Mutating a minibinder against a thioredoxin domain-containing protein

The target, a thioredoxin domain-containing protein from Andropogoneae (possibly one domain of it): MSCFLPLAAAIYWPHLSYSASPALSSSTSAVDDEEHLDYSSGKVTIIPDLKCWEQKLEEANELGQTVVVKFSATWCGPCRNAAPVYAELSLKHSDLVFVSIDVDELPELVTQFDVRATPTFIFMRDKKEIDKLVGGNQEDLQKKFDPYCQCQ

The starting binder, 72 residues long: EEEDEEFDIEIDGYLIEVEMKNKKKSKYYKYYYEAFDYKNDNDFVIPITNSKKEAIEDIIKAIKDYKKYYFQ

A model of the two together, with the target as the first chain:
């Protein structure tokens, strides 16, 4: 098997679109898409400060709900790639509470949970960590919600 | 102080490719490193608050912590 042209040629071929298409100046509004955590398709709560964090945990605990916490950053590529899947999961599992924490805004929580990499997903029940997933592999994330593999 | 670097880190026979991102877009972190685990097809970012000289130790700690969840 010596057919390596399809993959190598595609990688080194800069763009199949004609080179003028970048439209250089007309695309300034599109720059935000690459440094943006897109949760618009779901019910993900972005936590802006410690007060909101504490209130959200207390509310979830009073209702006996599991909280899923995504530690992320806008400059983190794997975090941006996982954001739409995370948002979809929030709709499929409406009995869970999905939150997002920006590590640049809330370094206190990064220290509290000993988060060393992004994205990191922490599952909480009764204000306690019950599970943790590190990295942006979307299949691994989805498997955490498989009812045959979890004892929630 | 702003250099693009990449290198491989091998821990316990496990190879992870690491590349420093030279963009200081972070409000809090000085550097961050993108790591890719080819064995498990998983990628993640390691944010660093320390000096670049100390970053290797922090990267090793982060990778060892990561291993606890993928090699049990």
């Amino acid at each position: 098997m010596s057919c390596f042209l399809p993959l190598a040629a595609a990688i080194y071929w800069p763009h199949l679109s004609y080179s003028a298409s970048p439209a250089l100046s007309s695309s300034t509004s599109a720059v935000d898409d690459e440094e943006h955590l897109d949760y618009s398709s779901g019910k993900v709560t972005i936590i802006p400060d410690l007060k909101c964090w504490e209130q959200k945990l207390e509310e979830a605990n009073e209702l006996g709900q599991t909280v899923v916490v995504k530690f992320s950053a806008t400059w983190c590529g794997p975090c941006r790639n996982a954001a739409p899947v995370y948002a979809e999961l929030s709709l499929k599992h409406s009995d869970l509470v999905f939150v997002s924490i920006d590590v640049d805004e809330l370094p206190e929580l990064v220290t509290q949970f000993d988060v060393r990499a992004t994205p990191t997903f922490i599952f909480m029940r009764d204000k306690k960590e019950i599970d943790k997933l590190v990295g942006g592999n979307q299949e691994d994330l989805q498997k955490k919600f498989d009812p045959y593999c979890q004892c929630q | 102080e702003e250099e693009d670097e990449e290198f491989d880190i091998e821990i316990d026979g496990y190879l992870i490719e690491v590349e420093m991102k030279n963009k200081k877009k972070s409000k809090y972190y000085k550097y961050y490193y993108e790591a890719f685990d080819y064995k498990n097809d998983n990628d993640f970012v390691i944010p660093i608050t320390n000096s670049k000289k100390e970053a290797i130790e922090d990267i090793i700690k982060a990778i060892k912590d990561y291993k606890k969840y993928y090699f049990q």

The site centers on the target's W75, C76 and P78. The binder's fourth strand lies across this patch, with V45 and D43 forming backbone hydrogen bonds to target T118 and G136. A binder loop, K25 to Y29, meets the target's acidic E35, D104 and E105, and the binder's helix runs past target R116, K132, V134 and D140. Below, target residues are labelled as such, and all others belong to the binder.

Every structure and binding outcome here is a computational estimate, and none has been measured.

1. Problem: How does the starting design respond to I48T and Y70K? Solution: It ranks higher, and both mutations are kept. Position 48, on the fourth strand, has no lasting target contact with either side chain. Near the end of the helix, Y70 rests against target D140 and hydrogen-bonds to it, while K70 forms a salt bridge there in a shifted pose. Pairing opposite charges is a plausible benefit, but the two mutations are not tested separately.

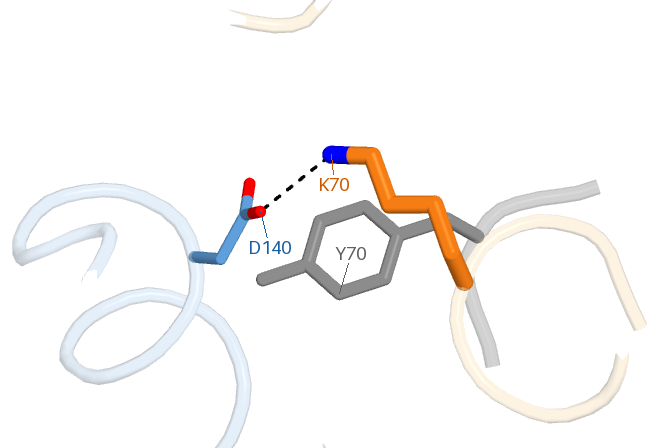
Y70K beside target D140, with the old binder laid onto the new pose, the old side chain in gray, the new one in orange and the target in blue. Dashes in these pictures mark polar contacts in a single prediction; some don't hold up in repeat predictions, and the text doesn't count them.

2. Problem: What do K53M and Y66F, both in the helix, do to the best design so far? Solution: The ranking stays about level, and neither is kept. Position 53 makes no steady contact before or after. F66 retains the tyrosine's contact with target V134 and also reaches target L133, which suggests that the hydroxyl is dispensable on this nonpolar patch. Elsewhere, I46 gains contact with target A117 while K27 loses its salt bridge to target E105.

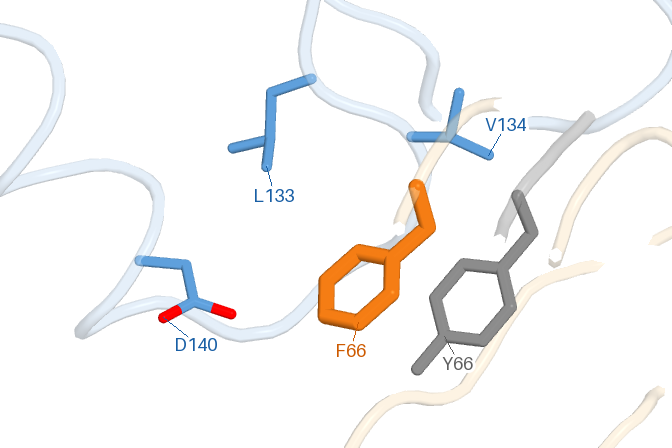
Y66F with target L133, V134 and D140.

3. Problem: How does V45I, in the fourth strand, fare? Solution: It comes out behind in the prediction, so valine stays. Both side chains sit against target W75, C76 and P78, and the backbone hydrogen bond to target T118 persists. The contacts do not explain the loss, although the extra carbon may crowd a spot that valine already fills.

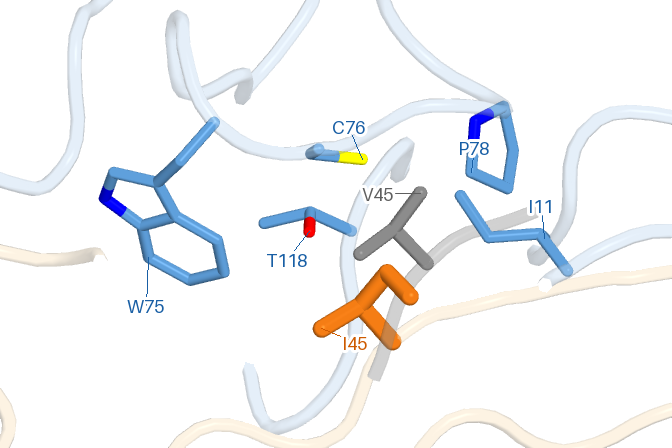
V45I among target W75, C76, P78 and T118.

4. Problem: What follows from Y31T, in the third strand? Solution: The prediction is essentially unchanged, and the mutation is set aside. Neither the tyrosine nor the threonine holds a contact with the target, which probably explains why removing a large ring matters so little. Elsewhere, K23 reaches target W75, while A62 and D65 leave target R116.

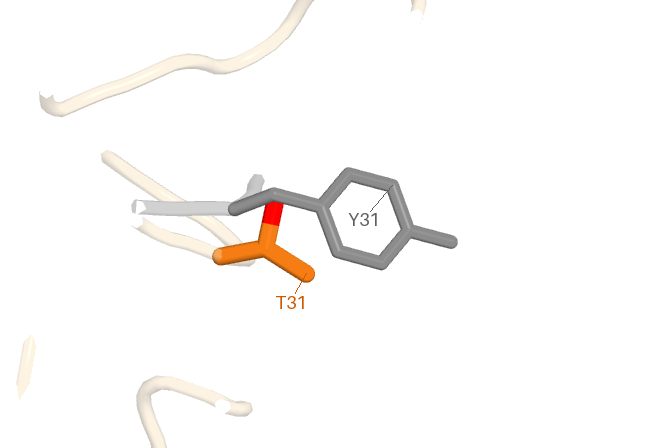
Y31T, with no target residue near enough to be drawn.

5. Problem: Where does a design with Y29I in the loop and Y32W in the third strand rank? Solution: It ranks lower and is dropped. Y29 touches both target W75 and target V103, whereas I29 reaches only the tryptophan. W32 meets target W75 as the tyrosine does. The pose moves, and K27 loses its contacts with target D104 and E105. A less well seated loop may be the cost, and either mutation could contribute.

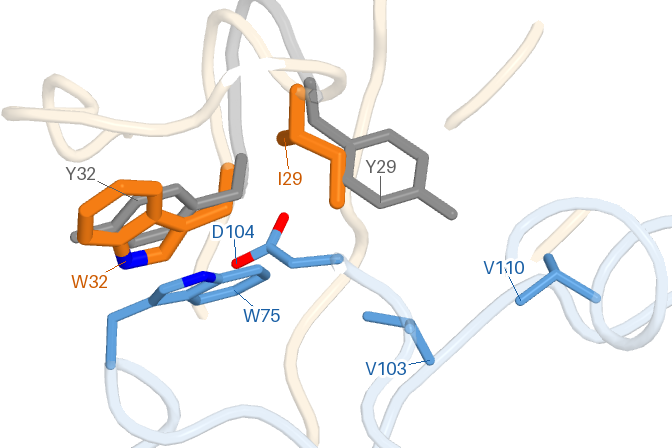
Y29I and Y32W near target W75, V103, D104 and V110.

6. Problem: What is the effect of I46W in the fourth strand together with Y69W in the helix? Solution: The result is a large predicted loss, and both are discarded. I46 only grazes target R116 and A117, while W46 presses against these and target V110, V115 and T118. W69 keeps the contact with target K132 and adds target I130, D131 and K144. However, the binder shifts, and K27 and Y28 lose contacts with target D104. The bulky rings may win their new contacts by displacing the rest of the interface.

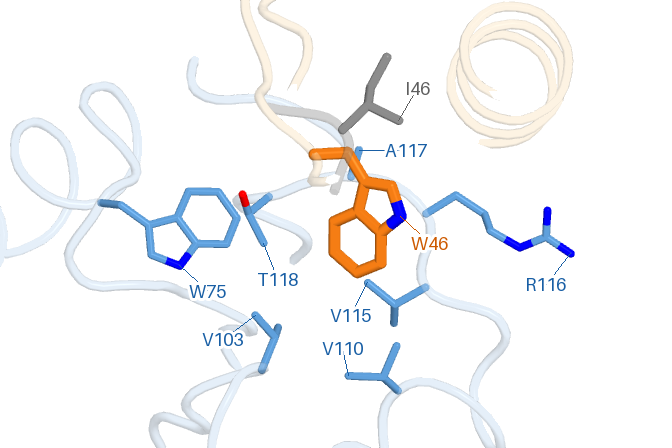
I46W with target W75, V103, V110 and V115 to T118.

7. Problem: What does Y32W do alone? Solution: It ranks lower than the best design so far and is not kept. Either ring lies against target W75, but with tryptophan the pose changes, K27 leaves target D104, and A62 leaves target R116, although other contacts form. The larger ring probably fits this spot less well, which could account for some of the loss in trial 5.

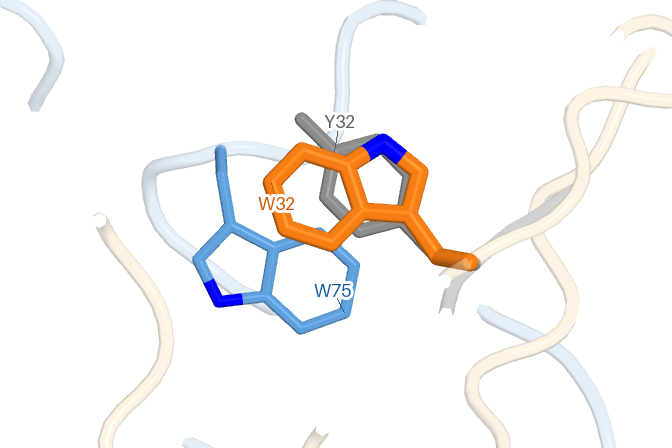
Y32W beside target W75, with the old binder laid onto the new pose.

8. Problem: How does D43S, in the fourth strand, compare? Solution: It comes out ahead in the prediction and is carried forward. Serine preserves the backbone hydrogen bond to target G136 and gives up the aspartate's contact with target P78. A likely benefit is that a carboxylate, which is costly to shield from water, no longer lies against a nonpolar proline. Y69 also gains a backbone hydrogen bond and a close contact with target V134. K70 loses its salt bridge to target D140, so a gain does not depend on that bridge.

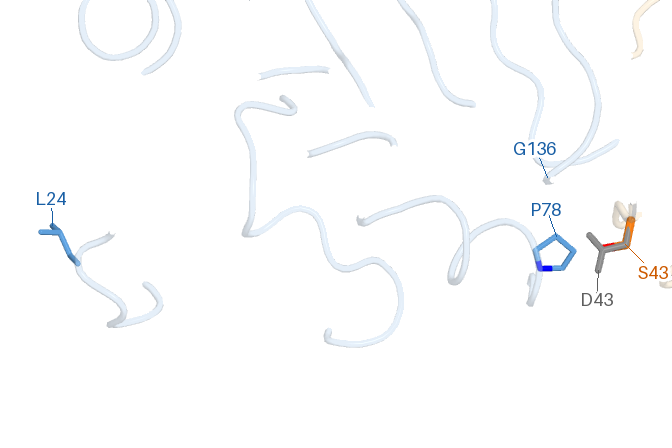
D43S near target P78 and G136.

9. Problem: What happens with N42V, next door on the same strand? Solution: The design ranks far lower, and asparagine stays. The N42 side chain hydrogen-bonds to the backbone of target G136 and N137. Valine still touches target G135 and N137, but it has no polar group to make those bonds, and the pose shifts. This single mutation points to the amide as an anchor on this target loop.

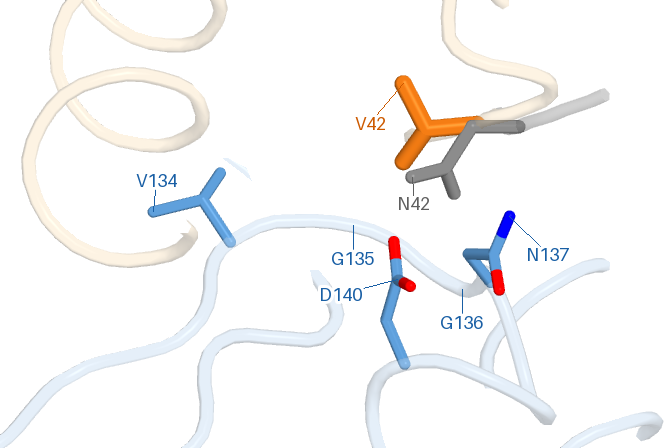
N42V alongside target V134 to N137 and D140.

10. Problem: How do N40D, in a loop, and K61R, in the helix, affect the ranking? Solution: It hardly moves, and neither is adopted. Residue 40 only brushes target N137 in both forms. R61, like K61, lies against target R116 and puts a positive charge beside another. The unchanged interactions fit the level result.

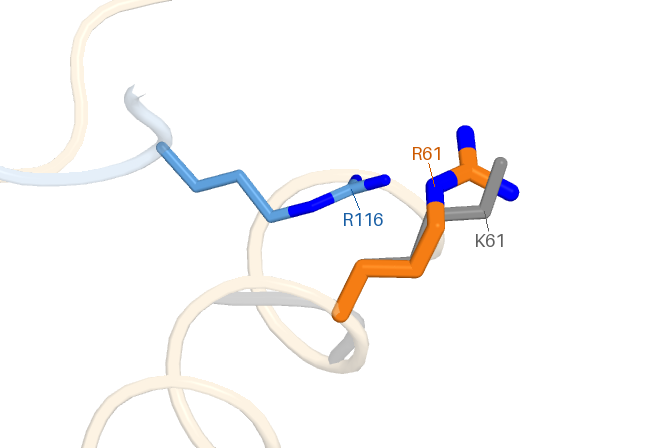
K61R next to target R116.

11. Problem: What comes of pairing Y28N in the loop with D65E in the helix? Solution: The pair brings a predicted loss and is left behind. Y28 rests against target D104 and P107. N28 gives up that packing, though it adds a hydrogen bond to the backbone of target D104. E65 trades contact with target R116 for a salt bridge to target K132, and in the altered pose Y69 leaves target V134. The new polar bonds may not repay the lost packing, but neither mutation is isolated.

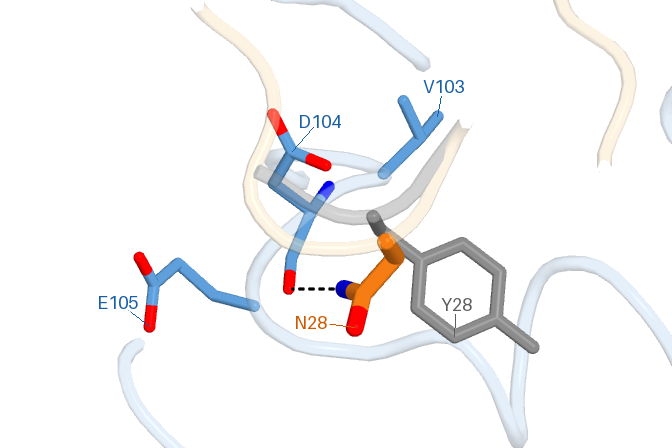
Y28N with target V103, D104 and E105, the old binder laid onto the new pose.

12. Problem: How does the design fare with V45H and P47F, both in the fourth strand? Solution: It comes out far behind in the prediction, and both are rejected. H45 keeps valine's contacts, but brings a larger, more polar group to target W75, C76 and P78. P47 sits against target W75, whereas F47 reaches instead to target V103, V110 and V115 to T118. S26 loses target W75, and Y28 loses its backbone hydrogen bond to target D104. Crowding at the center of the site is a reasonable inference.

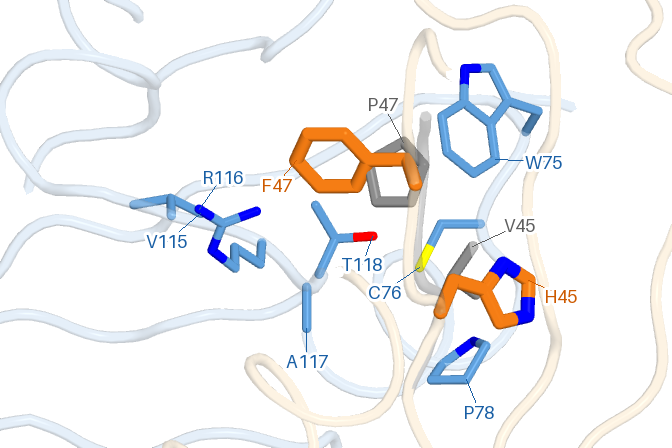
V45H and P47F with target W75, C76, P78 and V115 to T118.

13. Problem: What is the outcome of Y32F with Y66L? Solution: It is a large predicted loss, so neither is kept. F32 still meets target W75, but L66 scarcely reaches target V134, on which Y66 rests. K25 also loses contact with target W75. Since F66 is tolerated in trial 2, losing the aromatic ring at 66 is a plausible cause, though Y32F cannot be excluded.

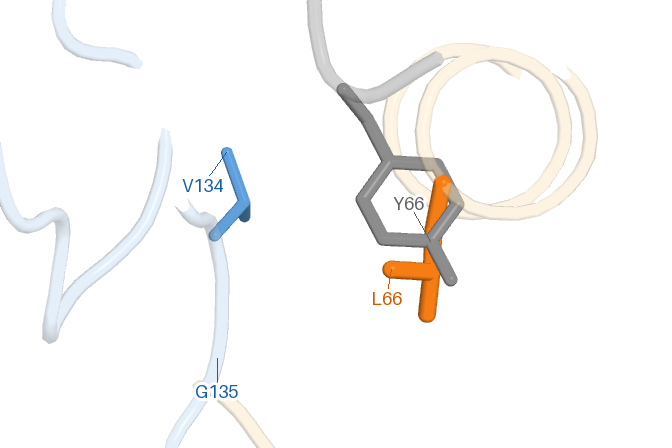
Y66L near target V134 and G135.

14. Problem: Where does P47F rank by itself? Solution: It ranks far lower, and proline stays. F47 keeps the contact with target W75 and spreads over target V103, V110 and V115 to T118. The binder moves, separating Y29 from target W75 and Y69 from target V134. Proline's compact shape or restrained backbone probably helps seat the strand, and this mutation could be enough to explain trial 12.

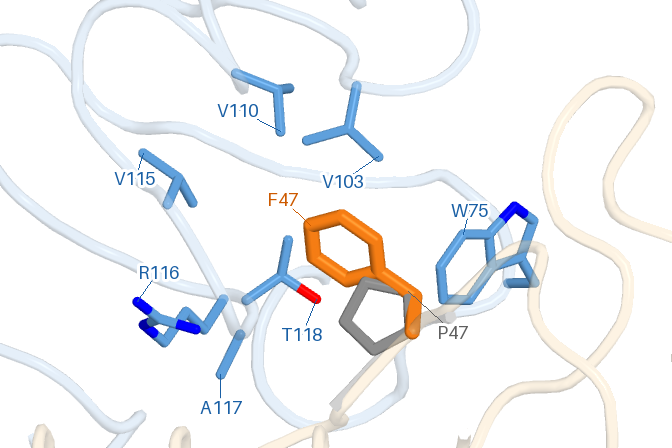
P47F among target W75, V103, V110 and V115 to T118, with the old binder laid onto the new pose.

15. Problem: What do Y14L, in the second strand, and Y32I do together? Solution: They give a predicted gain and join the best design so far. Position 14 has no steady target contact in either form. I32 takes over the contact with target W75, so an aromatic ring seems unnecessary there. N42 gains a hydrogen bond to target D140 and K70 regains its salt bridge to it, while Y28 and Y69 lose backbone hydrogen bonds. The smaller side chain at 32 may let the binder settle better, but Y14L could also act through the binder's fold.

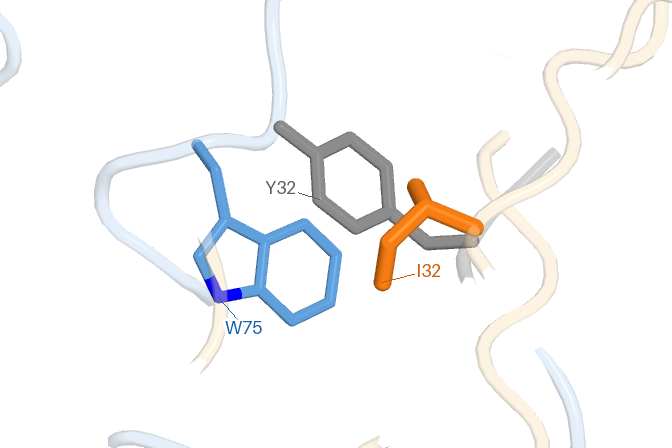
Y32I beside target W75.

16. Problem: How does the combination of N42Y and K70E compare? Solution: It falls far behind in the prediction and is dropped. Y42 lies against target G136 and N137, but lacks the asparagine's hydrogen bonds to them and to target D140. Its neighbors D41 and S43 lose their backbone bonds to the same target loop. E70 gives up the salt bridge to target D140, which it would be expected to repel, and only skims target L133. Both changes may hurt, and the first echoes trial 9.

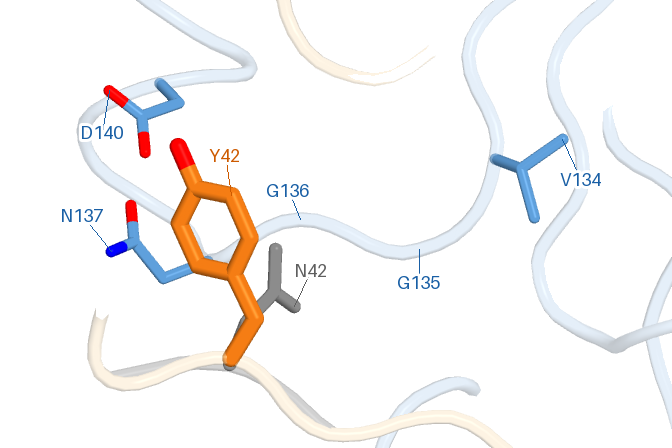
N42Y alongside target V134 to N137 and D140.

The best design overall comes from trial 15 and carries Y14L, Y32I, D43S, I48T and Y70K. It ranks far higher than the start, and its interface is predicted with confidence.

Its sequence: EEEDEEFDIEIDGLLIEVEMKNKKKSKYYKYIYEAFDYKNDNSFVIPTTNSKKEAIEDIIKAIKDYKKYKFQ

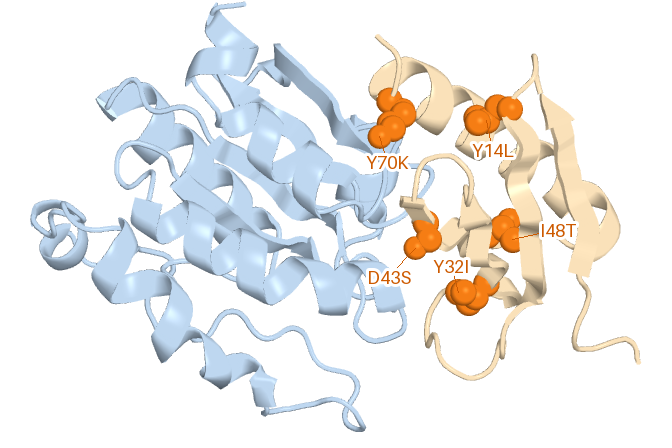
The final complex, with the target in pale blue, the binder in pale orange and the side chains that differ from the start as orange spheres.

The predictions favor a binder whose strand hydrogen-bonds to target T118, G136 and N137 while compact side chains cover target W75, C76 and P78. Single mutations give the clearest support: asparagine at 42 for its hydrogen bonds, serine over aspartate at 43, valine at 45 and proline at 47. Paired mutations suggest, less firmly, isoleucine at 32 against target W75, tyrosines at 28 and 29 over target P107 and V103, an aromatic ring at 66 on target V134, and lysine rather than glutamate at 70 near target D140.

The predictions disfavor replacing the amide at 42 with valine or tyrosine, and adding bulk at 32, 45, 47 and possibly 46. On this target, a larger side chain can touch more of the surface and still rank lower, apparently because it unseats the rest of the binder.